The site on this TetR/AcrR family transcriptional regulator, from Enterobacteriaceae, poses a mixed chemical problem. Much of it is helical surface made of aromatic and aliphatic side chains, interrupted by alanines and glycines, but it also includes polar and charged groups. A binder has to cover the nonpolar surface closely while leaving those groups with water or a suitable partner.

Target sequence: MTAKSILSQHRRPLFMPANMNRPHHARKTRSCSPEKTARTRQQIARAALEEFSAQGFARASISNISKRAGVAKGTVYNYFPTKELLFEAVLKEFIATVRTELESSPRRNGETVKAYLLRVMLPAVRKIDDASTGRARIAHLVMTEGSRFPVIAQAYLREIHQPLQQAMTQLIQEAASAGELKAEQLLCFPCLLLAPNWFGMVYNEVLNPAAPVSTGDLFEAGIGAFFR

Starting binder, a 79-residue minibinder: SKLTEEQKSAIYILIAVLAFQLEILFDAGYFNANNPNNPDGDPGDIDNPEDREQFEKFAKMLMQLMQQLMQMLKEDEEA

Co-folded model of the target and the binder:
């Protein structure tokens, strides 16, 4: 079994607390409906994002999250025993959309890295411009509270930044080997490929929410400048 | 309008990111045909119409964003 095959089979654990041991989550009798369990986690994660955004990490409470989600507090606790795990779940929820799109759309034979990024990654990046996804609010939270609460910065680094950077690093290396890379410094600084995304999320959320820039347009222009 | 300290910090960070991306474009030779600071650049890359169009689009966007951030700081000092 390859590492790629193992990763594709772990989609469900990304939405579940690690402390559930080895069992299939939510017990087979009551929770044998993966679709209902996934909807409940998403409902709680969306409510959690709203609470974290409104109160900050320190003041956010599971009680308020349960009220926002329209579920009992015990239900939230069963899925997410701590705020830290709930914040990780919020992050995993948002990256899962990108992962699903990447897994359903592998690189085609002969497809350049540029063409692949434009076909698959650009649509995912354009969802950052959709305020209902909350991605810009997560970036804002990490920027404003990450130094005071290293756990949220570390969760963002582990759950969002590192997987995306690893995927981009691999694509940049492949482009360089194929003679497709116009900006060789990306080999040393792969995070700069995603810098337009950070710019858009911070600018739109913190500086000018009334007149946002298109994060997708910034990313597309960067791809055009960096790759053949 | 008056900027919060959080907003000022965000502006300085974003300016640094934009400046570094522009520096990568300079080092890749996109300014080489007419750039006295990089006379050894490869004129062929600048002469490719598609590369030139994509470079100019991205560089123009970065410079416009830089100008917007600088203007926000100027307006805050005047408020």
């Amino acid at each position: 079994m390859t590492a790629k095959s193992i990763l594709s089979q772990h989609r469900r654990p990304l939405f579940m607390p690690a402390n559930m041991n080895r069992p299939h989550h939510a017990r087979k009798t009551r929770s044998c409906s993966p679709e209902k369990t996934a909807r409940t986690r998403q409902q709680i994660a969306r409510a959690a994002l709203e609470e974290f955004s409104a109160q900050g990490f320190a003041r956010a409470s599971i009680s308020n999250i349960s009220k926002r989600a329209g579920v009992a507090k015990g239900t939230v606790y069963n899925y997410f025993p701590t705020k830290e795990l709930l914040f990780e779940a919020v992050l995993k929820e948002f990256i899962a959309t990108v992962r699903t799109e990447l897994e359903s759309s592998p690189r085609r034979n002969g497809e350049t890295v540029k063409a692949y990024l434009l076909r698959v990654m650009l649509p995912a990046v354009r969802k950052i411009d959709d305020a209902s996804t909350g991605r810009a609010r997560i970036a804002h939270l990490v920027m404003t509270e990450g130094s005071r609460f290293p756990v949220i910065a570390q969760a963002y680094l582990r759950e969002i930044h590192q997987p995306l950077q690893q995927a981009m690093t691999q694509l940049i290396q492949e482009a360089a080997s194929a003679g497709e890379l116009k900006a060789e410094q990306l080999l040393c600084f792969p995070c700069l490929l995603l810098a337009p995304n950070w710019f858009g999320m911070v600018y739109n959320e913190v500086l000018n929410p009334a007149a946002p820039v298109s994060t997708g347009d910034l990313f597309e222009a960067g791809i055009g400048a960096f790759f053949r | 309008s008056k900027l919060t300290e959080e907003q000022k910090s965000a502006i300085y960070i974003l300016i640094a990111v934009l400046a570094f991306q522009l520096e990568i474009l300079f080092d890749a030779g996109y300014f080489n045909a007419n750039n006295p600071n990089n006379p050894d650049g490869d004129p062929g890359d600048i002469d490719n119409p598609e590369d030139r169009e994509q470079f100019e689009k991205f560089a123009k966007m970065l410079m416009q964003l830089m100008q917007q951030l600088m203007q926000m700081l100027k307006e805050d000092e005047e408020a």

All structures and effects described here come from computation, and none from experiment. Each round alters the parent sequence, meaning the best design up to that point, and is compared with it. Residues numbered above 100 belong to the target, and all others to the binder.

The binder meets the site mainly with its first and third helices. At the start, L14, L18, L65 and L69 gather around the target's F199, while F20 and I24 lie against its L192. The binder's F58 covers the target helix around G222, and its D51 pairs with K182 and R228.

## Round 1: position 58

Replacing F with Y at position 58, in the third helix, is predicted to strengthen binding greatly. Both rings lie against the target's A221, G222, A225 and F226, where the small alanine and glycine residues leave room for a broad, flat side chain. Elsewhere, the binder's I24 reaches F226 and its F55 reaches K182 and A225, while Y30 loses a hydrogen bond to the A225 backbone.

The new hydroxyl has no evident hydrogen-bond partner on the target, so the gain may come from a better seating of the surrounding residues. Y58 enters the parent sequence.

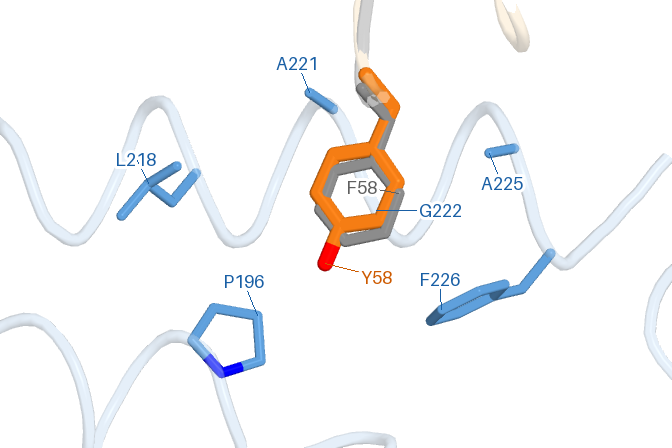
F to Y at binder position 58 near the target's L218, A221, G222, A225 and F226, with the old side chain gray, the new one orange and target residues blue. Only one of the repeated predictions is pictured each time, with dashes for its possible hydrogen bonds; some don't hold up in repeat predictions, and the text doesn't count them.

## Round 2: position 40

With D to N at position 40, the modelled interaction is essentially unchanged. This loop residue makes no lasting contact with the target in either form, which probably explains why its charge matters so little. Some contacts shift elsewhere: the binder's V17 meets A195, while F20 leaves F189 and F55 leaves K182 and A225. The parent sequence keeps D40.

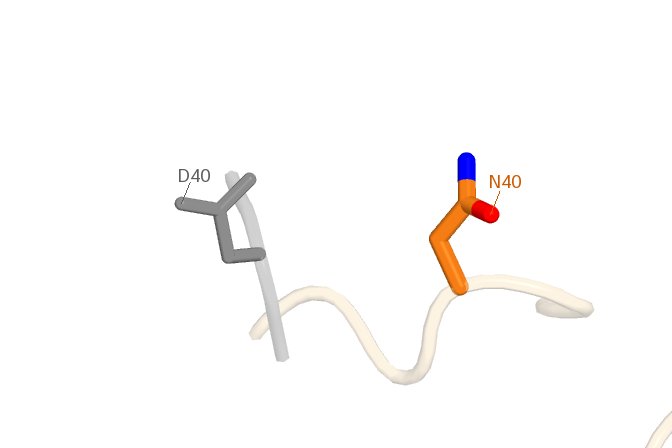
D to N at position 40, with the old binder laid onto the new pose and no target residue near enough to draw.

## Round 3: position 65

L to I at position 65 is predicted to destabilize the complex severely. In the parent sequence, L65 extends from the third helix to the target's F199 and L218. The variant cannot be placed reliably on the target, so its contacts are unknown. Isoleucine is just as nonpolar but branches closer to the backbone, which suggests that this spot is sensitive to shape. L65 stays.

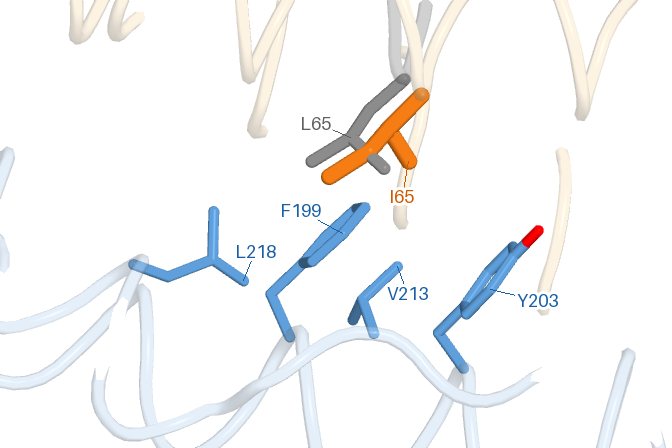
L to I at position 65, beside the target's F199, Y203, V213 and L218.

## Round 4: positions 54 and 55

Together, Q to E at position 54 and F to V at position 55 are predicted to boost binding. Q54 makes a hydrogen bond to the target's K182, whereas E54 forms salt bridges with both K114 and K182 and still touches G224. The smaller V55 keeps the contact with A225 but gives up K182. In the first helix, L14 loses Y203, I24 loses F226, and Q21 loses its hydrogen bond to the L192 backbone.

A carboxylate between lysines is a plausible source of the gain, although the replacements are not tested separately. Both are carried forward.

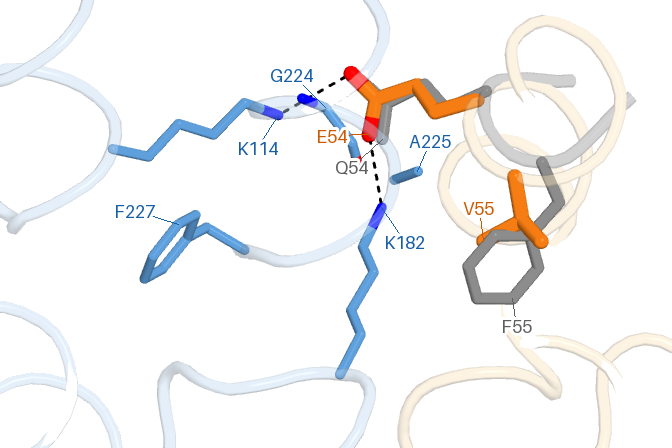
Q to E at position 54 and F to V at position 55, with the target's K114, K182, G224 and A225.

## Round 5: position 69

The modelled interaction gets weaker with L to V at position 69. Leucine spans the target's F199 and Y203, but the shorter valine reaches only Y203. Along the same helix, M61 gains a contact with D217 and Y58 loses one with L218. The likely cost is poorer coverage of the F199 ring, and L69 is retained.

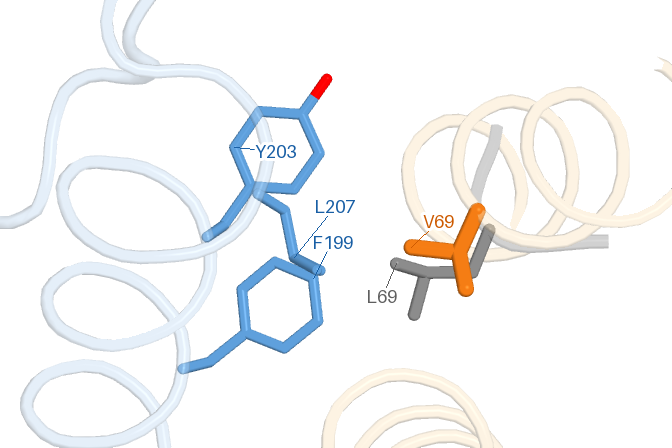
L to V at position 69, next to the target's F199, Y203 and L207.

## Round 6: position 24

Changing I to L at position 24, in the first helix, is predicted to diminish binding. Either side chain rests against the target's Q185, so the contacts do not explain the loss. The different branching of leucine may fit this space less well. The parent sequence keeps I24.

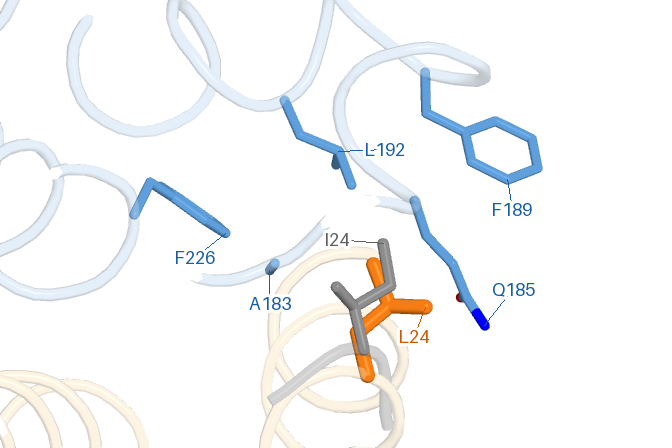
I to L at position 24, among the target's A183, Q185, F189, L192 and F226.

## Round 7: position 54

E to K at position 54 is predicted to weaken binding sharply. The replacement removes the carboxylate that pairs with the target's K114 and K182, and no dependable bound arrangement emerges for the variant. In the parent's geometry, the new positive charge would face those same lysines, making repulsion a reasonable explanation. E54 remains.

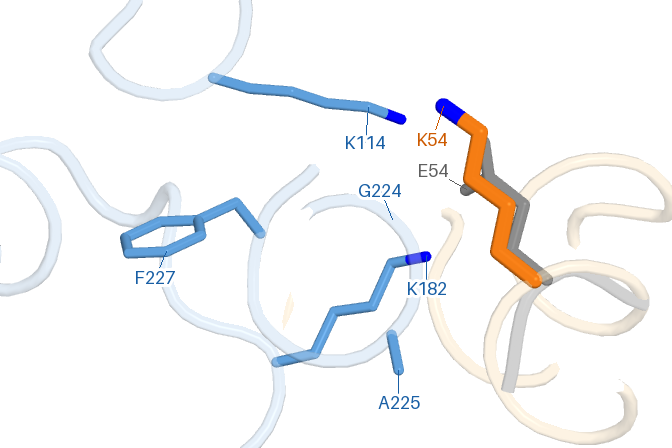
E to K at position 54, with the variant laid onto the earlier design's pose near the target's K114, K182 and G224.

## Round 8: position 51

D to W at position 51 leaves predicted binding about where it was. The aspartate, in the third helix, forms a salt bridge with the target's K182. Tryptophan gives that up, but makes a backbone hydrogen bond with K182 and lies against K182 and R228. An indole ring can associate well with long basic side chains, so the new interactions may offset the lost one. D51 stays in the parent sequence.

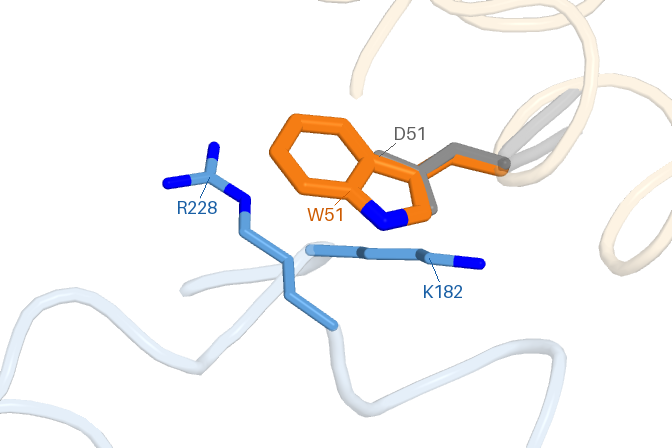
D to W at position 51, alongside the target's K182 and R228.

## Round 9: positions 65 and 68

When L to F at position 65 is combined with Q to V at position 68, the modelled interaction gets much weaker. F65 keeps the target's F199 and L218 and also reaches V213. V68 touches Y203 but cannot form the hydrogen bond that Q68 makes to it. The binder's Q21 regains its hydrogen bond to the L192 backbone and meets F226.

The added contacts do not translate into a better design. Crowding by the larger ring, the lost hydrogen bond, or both could be responsible. Neither replacement is kept.

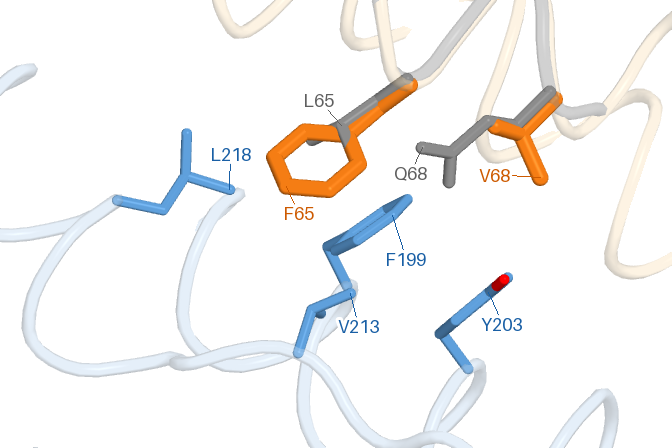
L to F at position 65 and Q to V at position 68, with the target's F199, Y203, V213 and L218.

## Round 10: position 58

Y to M at position 58 is predicted to destabilize the complex greatly. The parent's tyrosine covers the target's L218, A221, G222, A225 and F226, while the methionine variant has no trustworthy placement. Since F also sits on this patch and Y improves on it, a narrow, flexible chain is probably a poor substitute for a rigid ring. Y58 is retained.

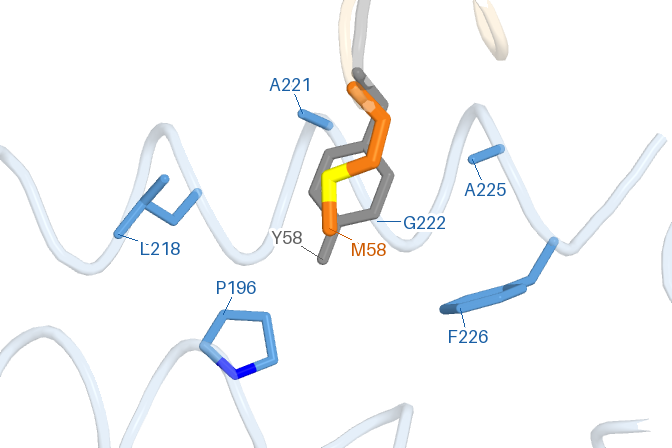
Y to M at position 58, by the target's L218, A221, G222, A225 and F226.

## Round 11: positions 58 and 68

The pairing of Y to E at position 58 with Q to R at position 68 is predicted to diminish binding drastically. How this variant would sit on the target is uncertain. It exchanges the ring over G222 for a carboxylate, which would be costly to bury on a nonpolar surface. It also puts a longer, charged side chain where Q68 bonds to Y203. The two effects cannot be separated, and both replacements are dropped.

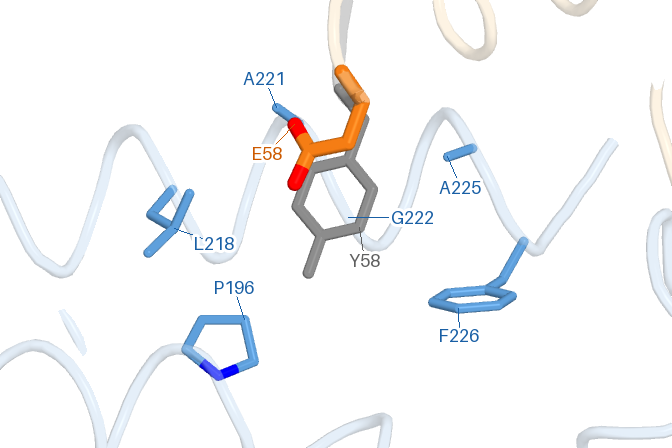
Y to E at position 58, with the variant laid onto the earlier design's pose near the target's A221, G222, A225 and F226.

## Round 12: position 24

A weaker modelled interaction follows from I to M at position 24. Methionine keeps the contact with the target's Q185 and extends to L192 and F226, so contacts alone give no reason for the decline. Like leucine in round 6, it lacks a branch at the beta carbon, hinting that a compact, less flexible side chain suits this position. I24 stays.

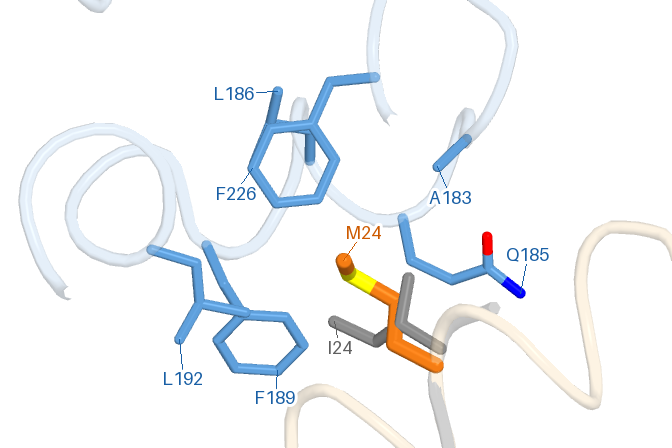
I to M at position 24, surrounded by the target's Q185, L186, F189, L192 and F226.

## Round 13: positions 58 and 61

Y to L at position 58, together with M to R at position 61, is predicted to weaken binding substantially. In the parent sequence, both residues lie against the target's L218 and A221. The variant, whose bound position cannot be established, loses the ring and brings a charge to this nonpolar stretch. The result agrees with a need for an aromatic residue at 58, though R61 may contribute. The parent sequence is unchanged.

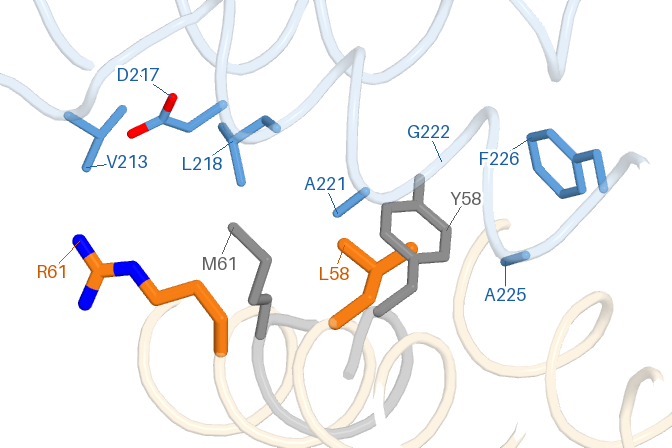
Y to L at position 58 and M to R at position 61, near the target's D217, L218, A221, G222 and A225.

## Round 14: positions 54 and 55

Making E to S at position 54 and V to E at position 55 is predicted to destabilize the complex. S54 still touches the target's G224 but loses the salt bridges to K114 and K182. E55 lies against A225, as valine does, without picking up either lysine. In the first helix, E6 gains a hydrogen bond to H140 and a contact with V206, A10 meets L207, and L25 loses F226.

The acid apparently needs to be at 54 to reach the lysines, although placing one against A225 may carry its own cost. E54 and V55 remain.

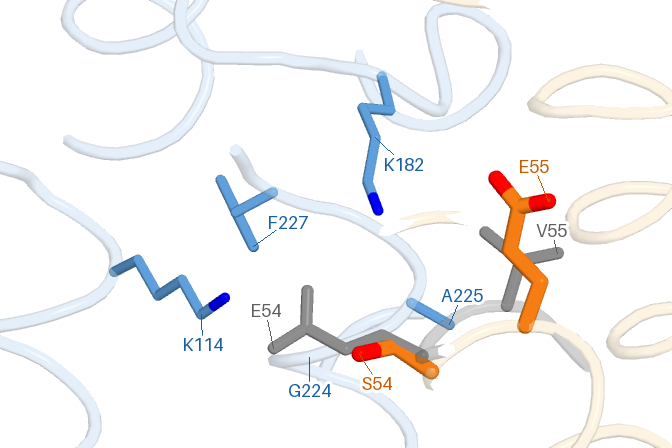
E to S at position 54 and V to E at position 55, with the target's K114, K182, G224 and A225.

## Round 15: position 6

E to Q at position 6 makes no appreciable difference to predicted binding. Near the start of the first helix, E6 touches the target's T144, whereas Q6 makes a hydrogen bond to the backbone of M143. This looks like an even trade at the edge of the interface, and the parent sequence keeps E6.

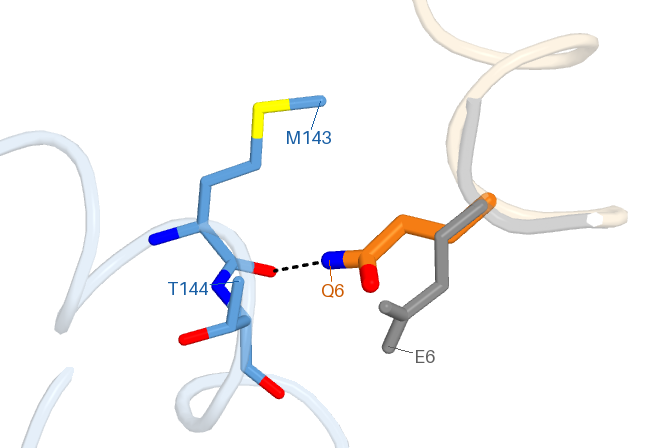
E to Q at position 6, beside the target's M143 and T144.

## Round 16: positions 18 and 24

L to N at position 18 and I to V at position 24 are jointly predicted to stabilize the complex. N18 touches the target's F199 as leucine does, and V24 stays against Q185. The binder's L14 recovers its contact with Y203, while M72 loses L207.

These contacts offer little explanation. Valine preserves the beta branch that L and M lack at 24, and a slightly smaller residue may let the helix settle better. However, the gain cannot be assigned to either replacement alone. Both join the parent sequence.

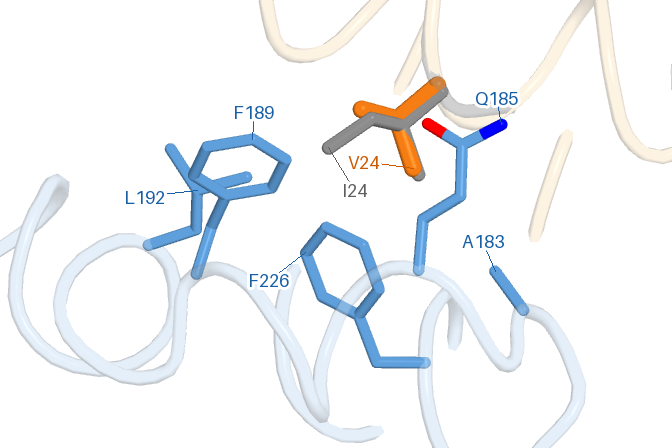
I to V at position 24, near the target's A183, Q185, F189, L192 and F226.

## Round 17: positions 20 and 27

The modelled interaction holds roughly steady with F to L at position 20 and D to E at position 27. L20 keeps the ring's contacts with the target's F189 and L192, and the longer E27 rests against Q185, which D27 only grazes. The binder's Q21 also meets L192, and Y58 meets F226. Each replacement preserves the nonpolar or acidic character of its position, which may be enough here. Neither is adopted.

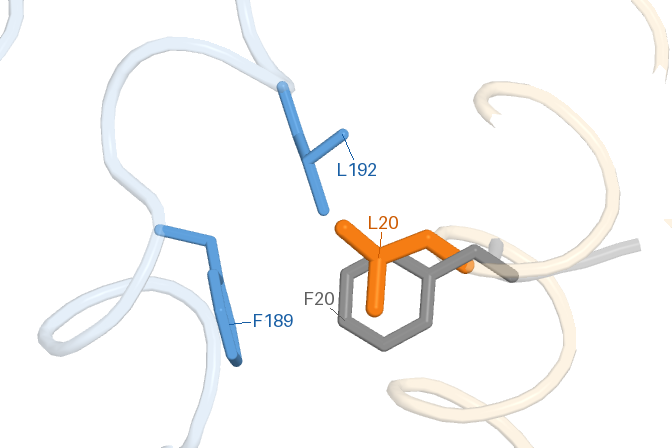
F to L at position 20, against the target's F189 and L192.

## What the predictions favor

The best design overall comes from round 16. It carries N18, V24, E54, V55 and Y58, has a confidently modelled interface, and is predicted to bind far more strongly than the starting design.

Final binder: SKLTEEQKSAIYILIAVNAFQLEVLFDAGYFNANNPNNPDGDPGDIDNPEDREEVEKYAKMLMQLMQQLMQMLKEDEEA

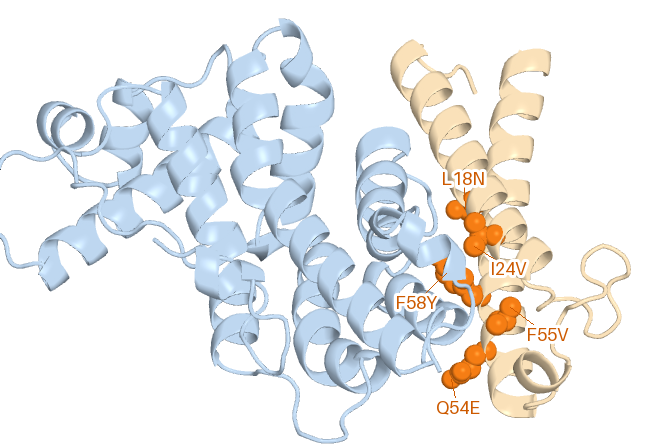
The whole final complex, with the target pale blue, the binder pale orange and the side chains that differ from the start as orange spheres.

The predictions favor a binder whose third helix closely matches the target's shape and charge. Position 58 calls for an aromatic ring over A221, G222 and A225, with tyrosine preferred to phenylalanine, and every variant without that ring fares much worse. Leucine suits positions 65 and 69, on either side of the target's F199. Position 54 favors glutamate facing K114 and K182, accompanied by valine at 55. M61 against L218 and Q68 bonded to Y203 are worth keeping, though they are changed only in pairs.

On the first helix, the favored residue at 24 is compact and beta-branched, with valine tested only alongside N18. Positions 7, 10, 11 and 14 contact the target's surface from F199 to L207, but their preferences are untested. Positions 6, 40 and 51, and the pair 20 and 27, tolerate the replacements tried.

The predictions argue against a positive charge at 54, a nonaromatic residue at 58, isoleucine at 65, valine at 69, and leucine or methionine at 24. They also caution against choosing a larger side chain simply because it touches more of the target.